Trial notes on a nanobody against an LSM domain-containing protein

The target is an LSM domain-containing protein from Planctomycetota. Every structure and every binding effect described here comes from computation; none was measured at the bench.

Target sequence: MGRSVEESLVEELAGLVGRPVVLDTAGSVVYLGTLLKISGAGFWLGDADLHDTSEGHATKEGYILEAKNVGIRVNRKHLFVLRSAVISLSALEDVSDS

Starting nanobody, numbered sequentially from its first residue rather than by an antibody scheme: QVQLQESGGGLVQPGGSLRLSCAASGLVSRYALMSWYRQAPGKERELVATTVLGSDYIQYADSVKGRFTISRDNAKNTVSLQMNSLKPEDTAVYYCNLRNAQGARTTDYWGQGTQVTVSS

Predicted structure:
């Protein structure tokens, strides 16, 4: 029995729905927000921060750690992120302190 | 800090209907995930239906699609499960679950469960 891409994503990521997450990209952009919905095309985030670290002096990791500790600086109420843009997804709670 | 109040369980004949309700009180986050789970004797607990408050996200288990409908009242932090065309295999204890986010941390809250029995 084969599974669609969407079914596979839901199976692997369902435990993250309702949690604040980090969606990493290959470049300088990071997406933070509450994971609301998973589809084969991508991810819906609520109370999200679309942030391009090339616009400031903080590193991507420093920015993510700040968000874990002090909260997400919301600049998008609802945001859909294309699956093809994302290289990894993790719970914000699981970001390691260094 | 979050309390869940379940209601609506009972005994019903096959083909009948019941409506379950779960009201959350306390500090409930804007996008809290509210779900119904069920557990029959000798079986693992399974997800029945889920929704996110403040959004249109809804998911159903395949076994209940077309027969069960989850609905929500975001202002009252309440979800309901309308169960139609009930079958003996729907017999289980039904649990309300709420997943709440506070900062980066999430916490699951569970109700005490309500029995649904479908029997001729």

Trial 1. The mutations are R105Y and T106R, neighbors in CDR3, made on the starting design, which is the first parent. With R105Y and T106R together, the binder may well bind the target less avidly, according to the prediction. In the parent, R105 lies against the target's E93 and forms a salt bridge with it. T106 packs on the target's R19 and hydrogen-bonds to it, while its backbone hydrogen-bonds to E93. The model gives no trustworthy placement for Y105 or R106, so the new contacts are unknown. Charge is a likely reason: Y105 cannot pair with E93, and R106 would bring a positive charge toward R19. The parent stays.

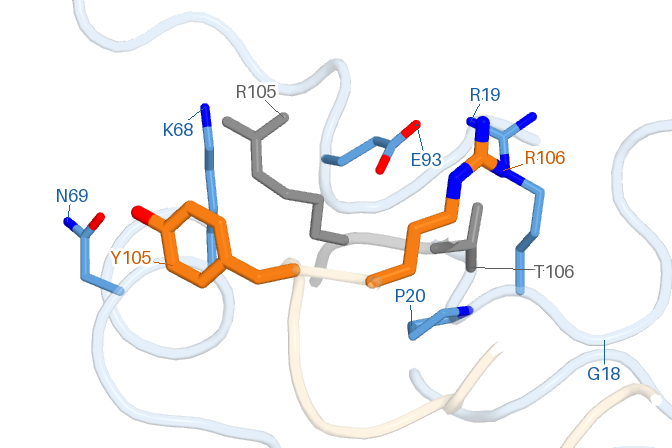
Close-up of R105Y and T106R, with the old side chains in gray, the new ones in orange and the target's residues, including R19 and E93, in blue. Each close-up shows one of several predicted models, with close polar atoms joined by dashes; only those that persist from model to model count as bonds in the text.

Trial 2. The mutations are R30L in CDR1 and A104I in CDR3. The predicted effect of R30L with A104I on binding is negative. R30 in the parent forms a salt bridge with the target's D47, and A104 sits against K68, L92 and E93 of the target. Neither L30 nor I104 can be placed reliably. Leucine has no charge to offer D47, which probably contributes, but the added bulk of I104 may matter as well, and the pair cannot be separated here. The parent is unchanged.

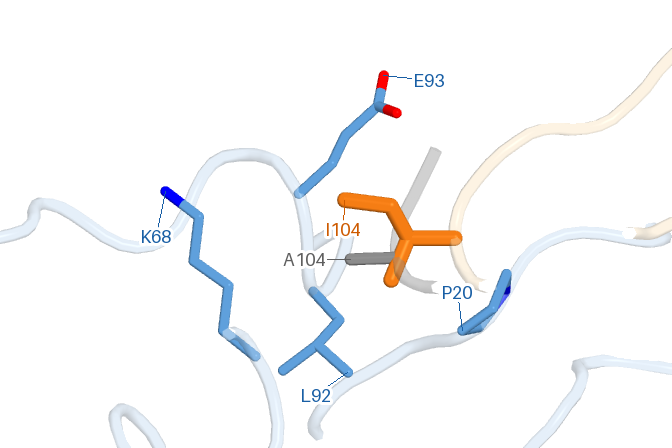
Close-up of A104I beside the target's K68, L92 and E93.

Trial 3. The mutation is R99F in CDR3. If R99F is made, the binder is predicted to bind the target worse. The side chain of R99 hydrogen-bonds to the backbone of the target's G15. The position of F99 is too uncertain to read contacts from. What is certain is that a phenylalanine side chain cannot form a hydrogen bond of that kind, so losing it may be part of the cost; whether it is the whole cost is unclear. The parent stays.

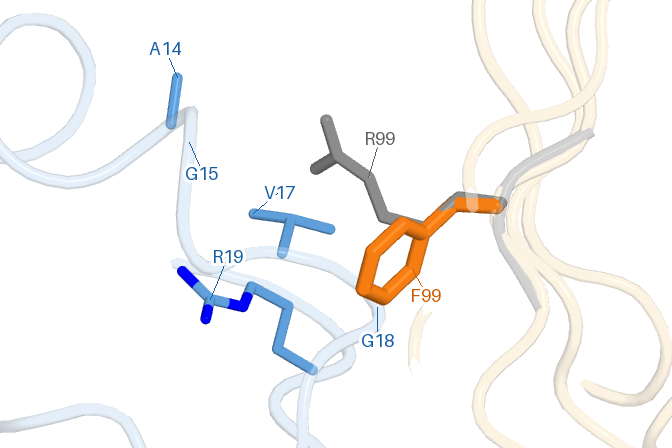
Close-up of R99F near the target's G15, V17 and R19, with the variant laid onto the earlier design's pose.

Trial 4. The mutation is Y31N in CDR1. In the model, Y31N within the binding region of the binder disfavors binding to the target. Y31 packs on L36, G46 and D47 of the target and hydrogen-bonds to its H78. No dependable position emerges for N31. Asparagine is polar but small and has no aromatic ring, so it probably cannot cover the same surface. The parent is kept.

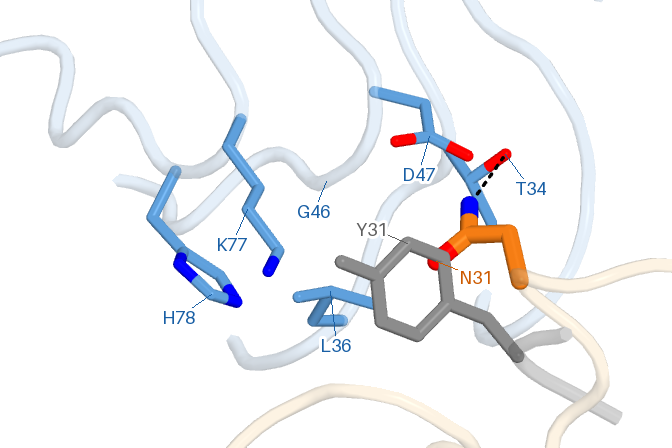
Close-up of Y31N among the target's L36, G46, D47 and H78.

Trial 5. The mutations are R30L in CDR1 and R99T in CDR3. With R30L and R99T, the binder may well bind the target less avidly; that is the computed expectation. Two arginines go at once: R30, with its salt bridge to the target's D47, and R99, whose side chain hydrogen-bonds to the backbone of G15. Neither replacement is placed with any certainty. The uncharged L30 cannot pair with D47, a plausible part of the loss, but the trial does not say how much belongs to either site. The parent stays as it was.

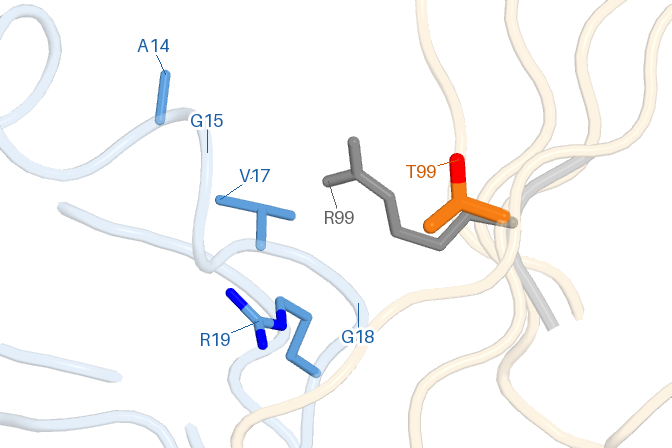
Close-up of R99T near the target's G15, V17 and R19, with the variant laid onto the earlier design's pose.

Trial 6. The mutations are R30N in CDR1 and V52W in CDR2. The effect of R30N plus V52W on binding is predicted to be negative. R30 pairs with the target's D47, whereas V52 only grazes V17 and L36. The model does not settle on a position for N30 or W52. Asparagine is polar but uncharged, so the salt bridge to D47 cannot survive, and this may account for some of the loss. The much larger W52 could also be at fault. The parent carries on.

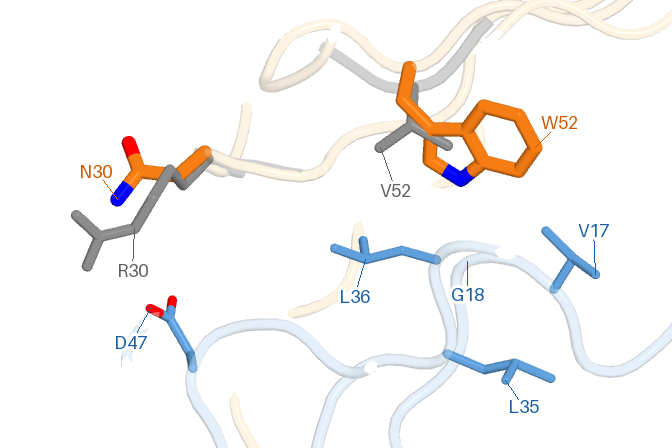
Close-up of R30N and V52W with the target's V17, L36 and D47.

Trial 7. The mutations are R30W in CDR1 and R105Y in CDR3. If R30W and R105Y are made, the binder is expected to bind the target worse. In the parent, both arginines face acidic residues of the target: R30 forms a salt bridge with D47, and R105 packs on E93 and forms one there. The new side chains have no reliable placement. Both are aromatic and neither is positively charged, so the likely reason is the loss of two charge pairs, though the share of each remains unknown. The parent does not change.

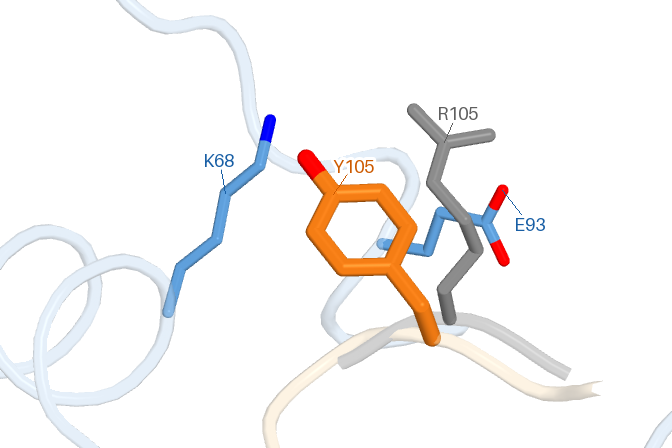
Close-up of R105Y beside the target's K68 and E93.

Trial 8. The mutation is L33A in CDR1. L33A within the binding region of the binder favors binding to the target, and the predicted gain is large. L33 packs on the target's V17; the smaller A33 makes only light contact with V17 and G18. Elsewhere, the binder's D56 gains a salt bridge with the target's K37. Less direct packing goes with a better prediction, so a tentative reading is that leucine was too bulky here and alanine lets the surfaces settle. L33A is carried forward and its design becomes the parent.

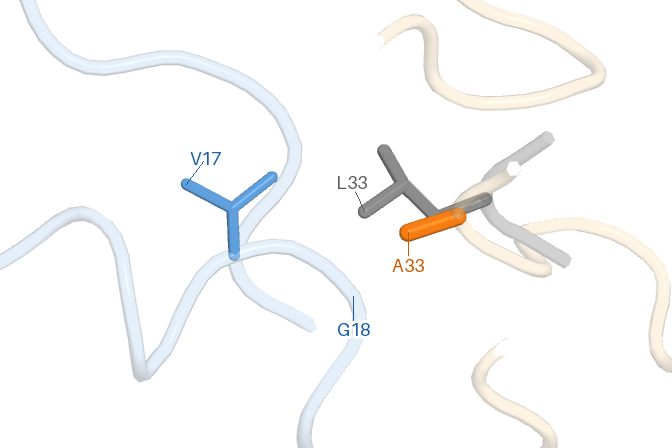
Close-up of L33A with the target's V17 and G18.

Trial 9. The mutation is A104M in CDR3. With A104M, the binder may well bind the target much less avidly, by the model's estimate. A104 packs on K68 and L92 of the target in this parent. The model leaves the position of M104 unresolved. Methionine is far larger than alanine, and the likeliest reason is that this spot lacks room for it. The parent, with L33A, stays.

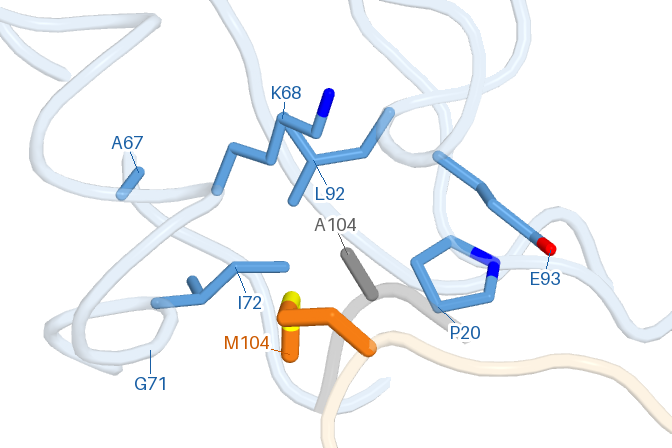
Close-up of A104M among the target's K68, L92 and E93.

Trial 10. The mutations are R30K in CDR1 and T106S in CDR3. The predicted effect of R30K with T106S on binding is strongly negative. K30 keeps the salt bridge to the target's D47. S106 keeps its backbone hydrogen bond to E93 but loses both the packing on R19 and the hydrogen bond to it. The binder's R99 also loses a hydrogen bond to the backbone of V17. Serine lacks threonine's methyl group, which may explain the lost packing. The contacts point toward position 106, but the trial does not isolate it. The parent is retained.

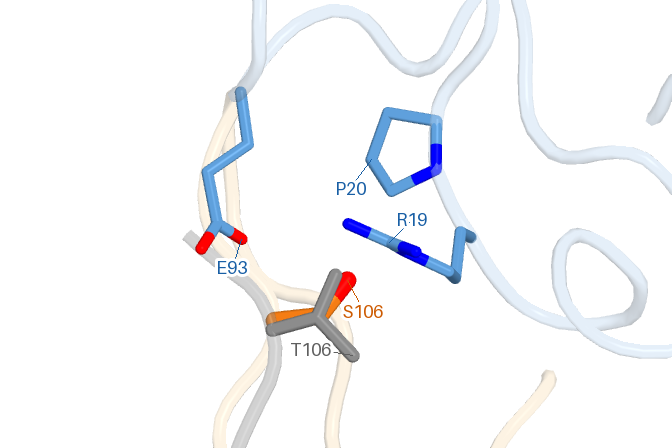
Close-up of T106S with the target's R19, P20 and E93.

Trial 11. The mutation is Y31H in CDR1. If Y31H is made, the binder is predicted to bind the target about equally well. Y31 in this parent packs on T34, L36, G46 and D47 and hydrogen-bonds to H78. H31 still covers T34, L36 and G46, but it gives up the packing on D47 and the bond to H78. The binder's V52 now packs on L36. Histidine is also aromatic, which probably helps it hold most of the same surface. With no clear gain, the parent stays.

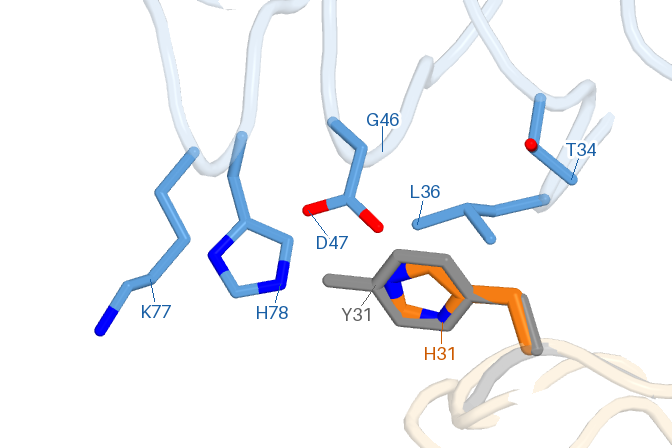
Close-up of Y31H among the target's T34, L36, D47 and H78.

Trial 12. The mutation is R99L in CDR3. R99L within the binding region of the binder has a neutral influence on binding to the target, as far as the model can tell. The side chain of R99 hydrogen-bonds to the backbone of G15 and V17 and packs on R19. L99 keeps only the packing on R19. The contacts do not explain why losing those hydrogen bonds costs so little in this parent. The parent keeps R99.

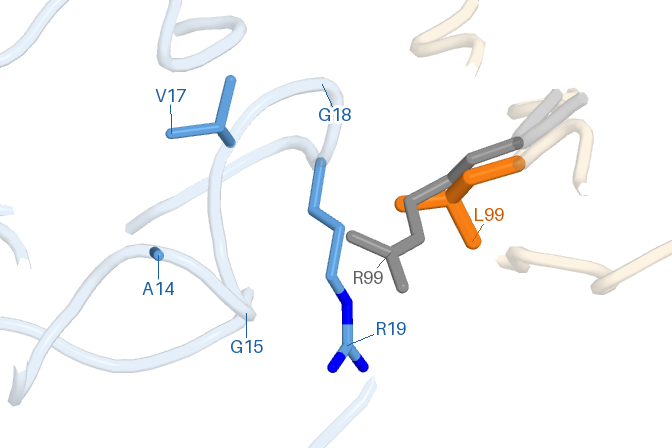
Close-up of R99L with the target's G15, V17 and R19.

Trial 13. The mutation is S55F in CDR2. With S55F, the binder may well bind the target more avidly, the model predicts. S55 scarcely reaches L36, while F55 packs on L36, K37, W44 and H78 of the target. The binder's V52 also comes to pack on L36, and the salt bridge from D56 to K37 is lost. The probable reason is that a large aromatic ring covers a patch serine is too small to fill. S55F is carried forward into a new parent.

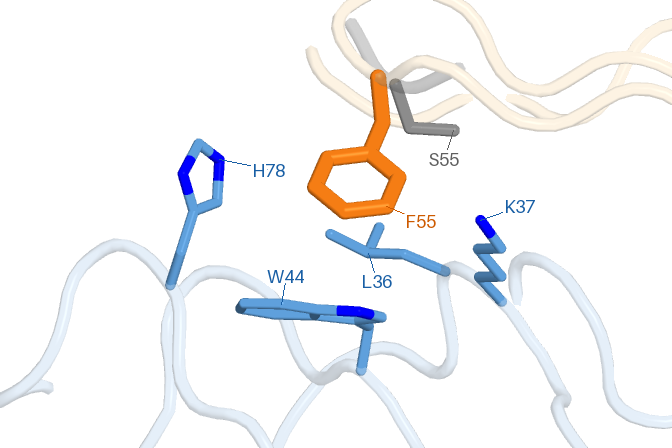
Close-up of S55F with the target's L36, K37, W44 and H78.

Trial 14. The mutations are R30K in CDR1 and Y57D in CDR2. The effect of R30K and Y57D on binding is predicted to be positive. K30 preserves the salt bridge to the target's D47. Y57 packs on V17 and K37; D57 drops V17 but stays against K37 and adds a salt bridge to it. Around them, side chains of the binder gain hydrogen bonds to the target's backbone, Q59 at I38 and R99 at A14, and D62 packs on E7. F55 loses its contact with K37. The new charge pair at K37 is a reasonable explanation, though the two mutations were not tested apart. Both are carried forward in the new parent.

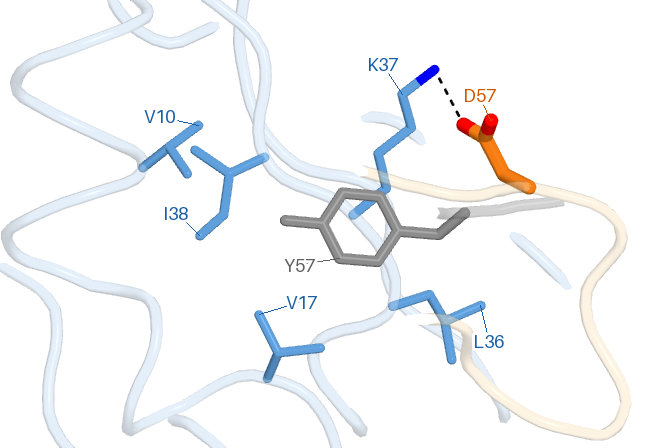
Close-up of Y57D with the target's V17, K37 and I38.

Trial 15. The mutations are F55Y and I58H, both in CDR2. If F55Y and I58H are made, the binder should, by prediction, bind the target better. Y55 packs on L36, W44 and H78 just as F55 did. I58 has no steady contact with the target, and H58 only brushes K37. Farther off, the binder's Q59 packs on I38 and K65 forms a salt bridge with E6, while Y31 loses its hydrogen bond to H78. The contacts at the two mutated sites hardly explain the gain; the new charge pair at E6 may help. Both mutations are carried forward, giving a new parent.

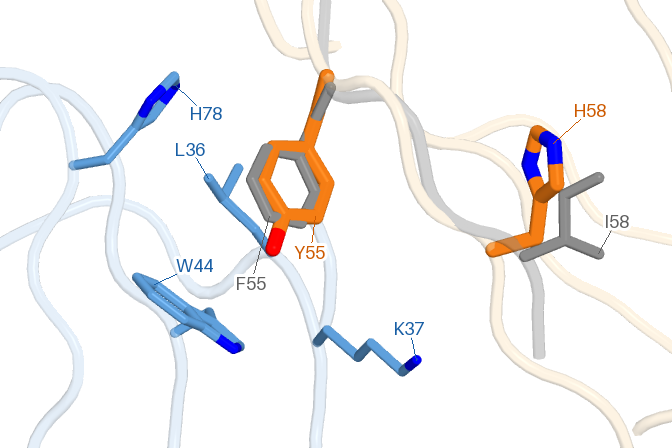
Close-up of F55Y and I58H with the target's L36, K37, W44 and H78.

Trial 16. The mutations are L53F and Y55F, both in CDR2. L53F with Y55F within the binding region of the binder has a neutral influence on binding to the target in the prediction. Neither L53 nor F53 makes a steady contact with the target. Y55 packs on L36, W44 and H78; F55 holds all three and adds K37. Both residues at position 55 are large and aromatic, which probably explains why so little changes. The parent stays.

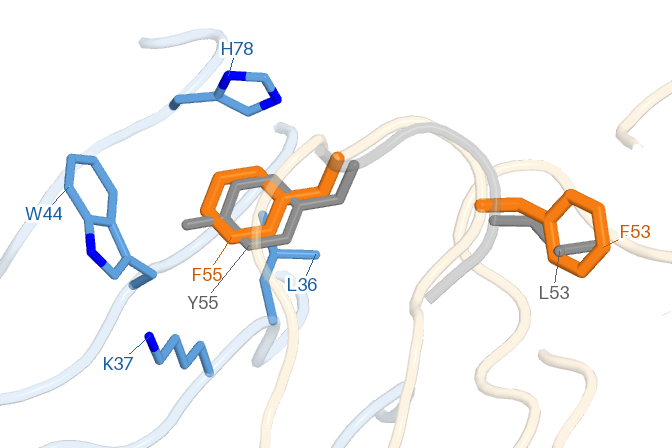
Close-up of L53F and Y55F with the target's L36, K37, W44 and H78.

The overall best is therefore the parent that came out of trial 15. It differs from the starting design by R30K, L33A, S55Y, Y57D and I58H, and its predicted binding is far better than the start's.

Final design: QVQLQESGGGLVQPGGSLRLSCAASGLVSKYAAMSWYRQAPGKERELVATTVLGYDDHQYADSVKGRFTISRDNAKNTVSLQMNSLKPEDTAVYYCNLRNAQGARTTDYWGQGTQVTVSS

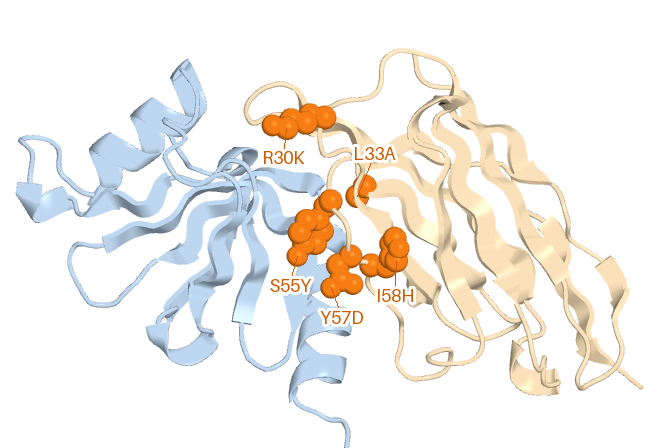
The whole final complex, with the target in pale blue, the binder in pale orange and the side chains that differ from the start shown as orange spheres.

What this target wants from a binder, as far as the predictions go, is a set of well-matched contacts rather than bulk everywhere. In CDR1, they favor a positive charge at position 30 facing D47: lysine keeps the salt bridge, and every uncharged replacement appears in a weakened design, though always beside a second mutation. Position 31 favors an aromatic side chain over L36 and G46; histidine does about as well as tyrosine, and asparagine does worse. Position 33, against V17, favors small alanine over leucine.

In CDR2, position 55 favors a large aromatic residue over L36, W44 and H78, with phenylalanine and tyrosine seemingly close to interchangeable. An acid at position 57 suits K37, although D57 was tried only together with R30K. The benefit of H58 is likewise unseparated from that of Y55.

In CDR3, position 104 should stay small against K68 and L92: methionine alone is strongly disfavored, and isoleucine fails in company. R105 is best kept near E93, since both designs with Y105 are predicted to be weaker, each with another change present. T106 is also best kept, for its contacts with R19 and E93; arginine and serine there both appear in weaker designs, again never alone. Position 99 is less settled: arginine reaches the target's backbone, leucine is tolerated, and phenylalanine is disfavored. The things to avoid are bulk at 33 and 104, loss of positive charge opposite D47 and E93, and a small side chain at 31 or 55.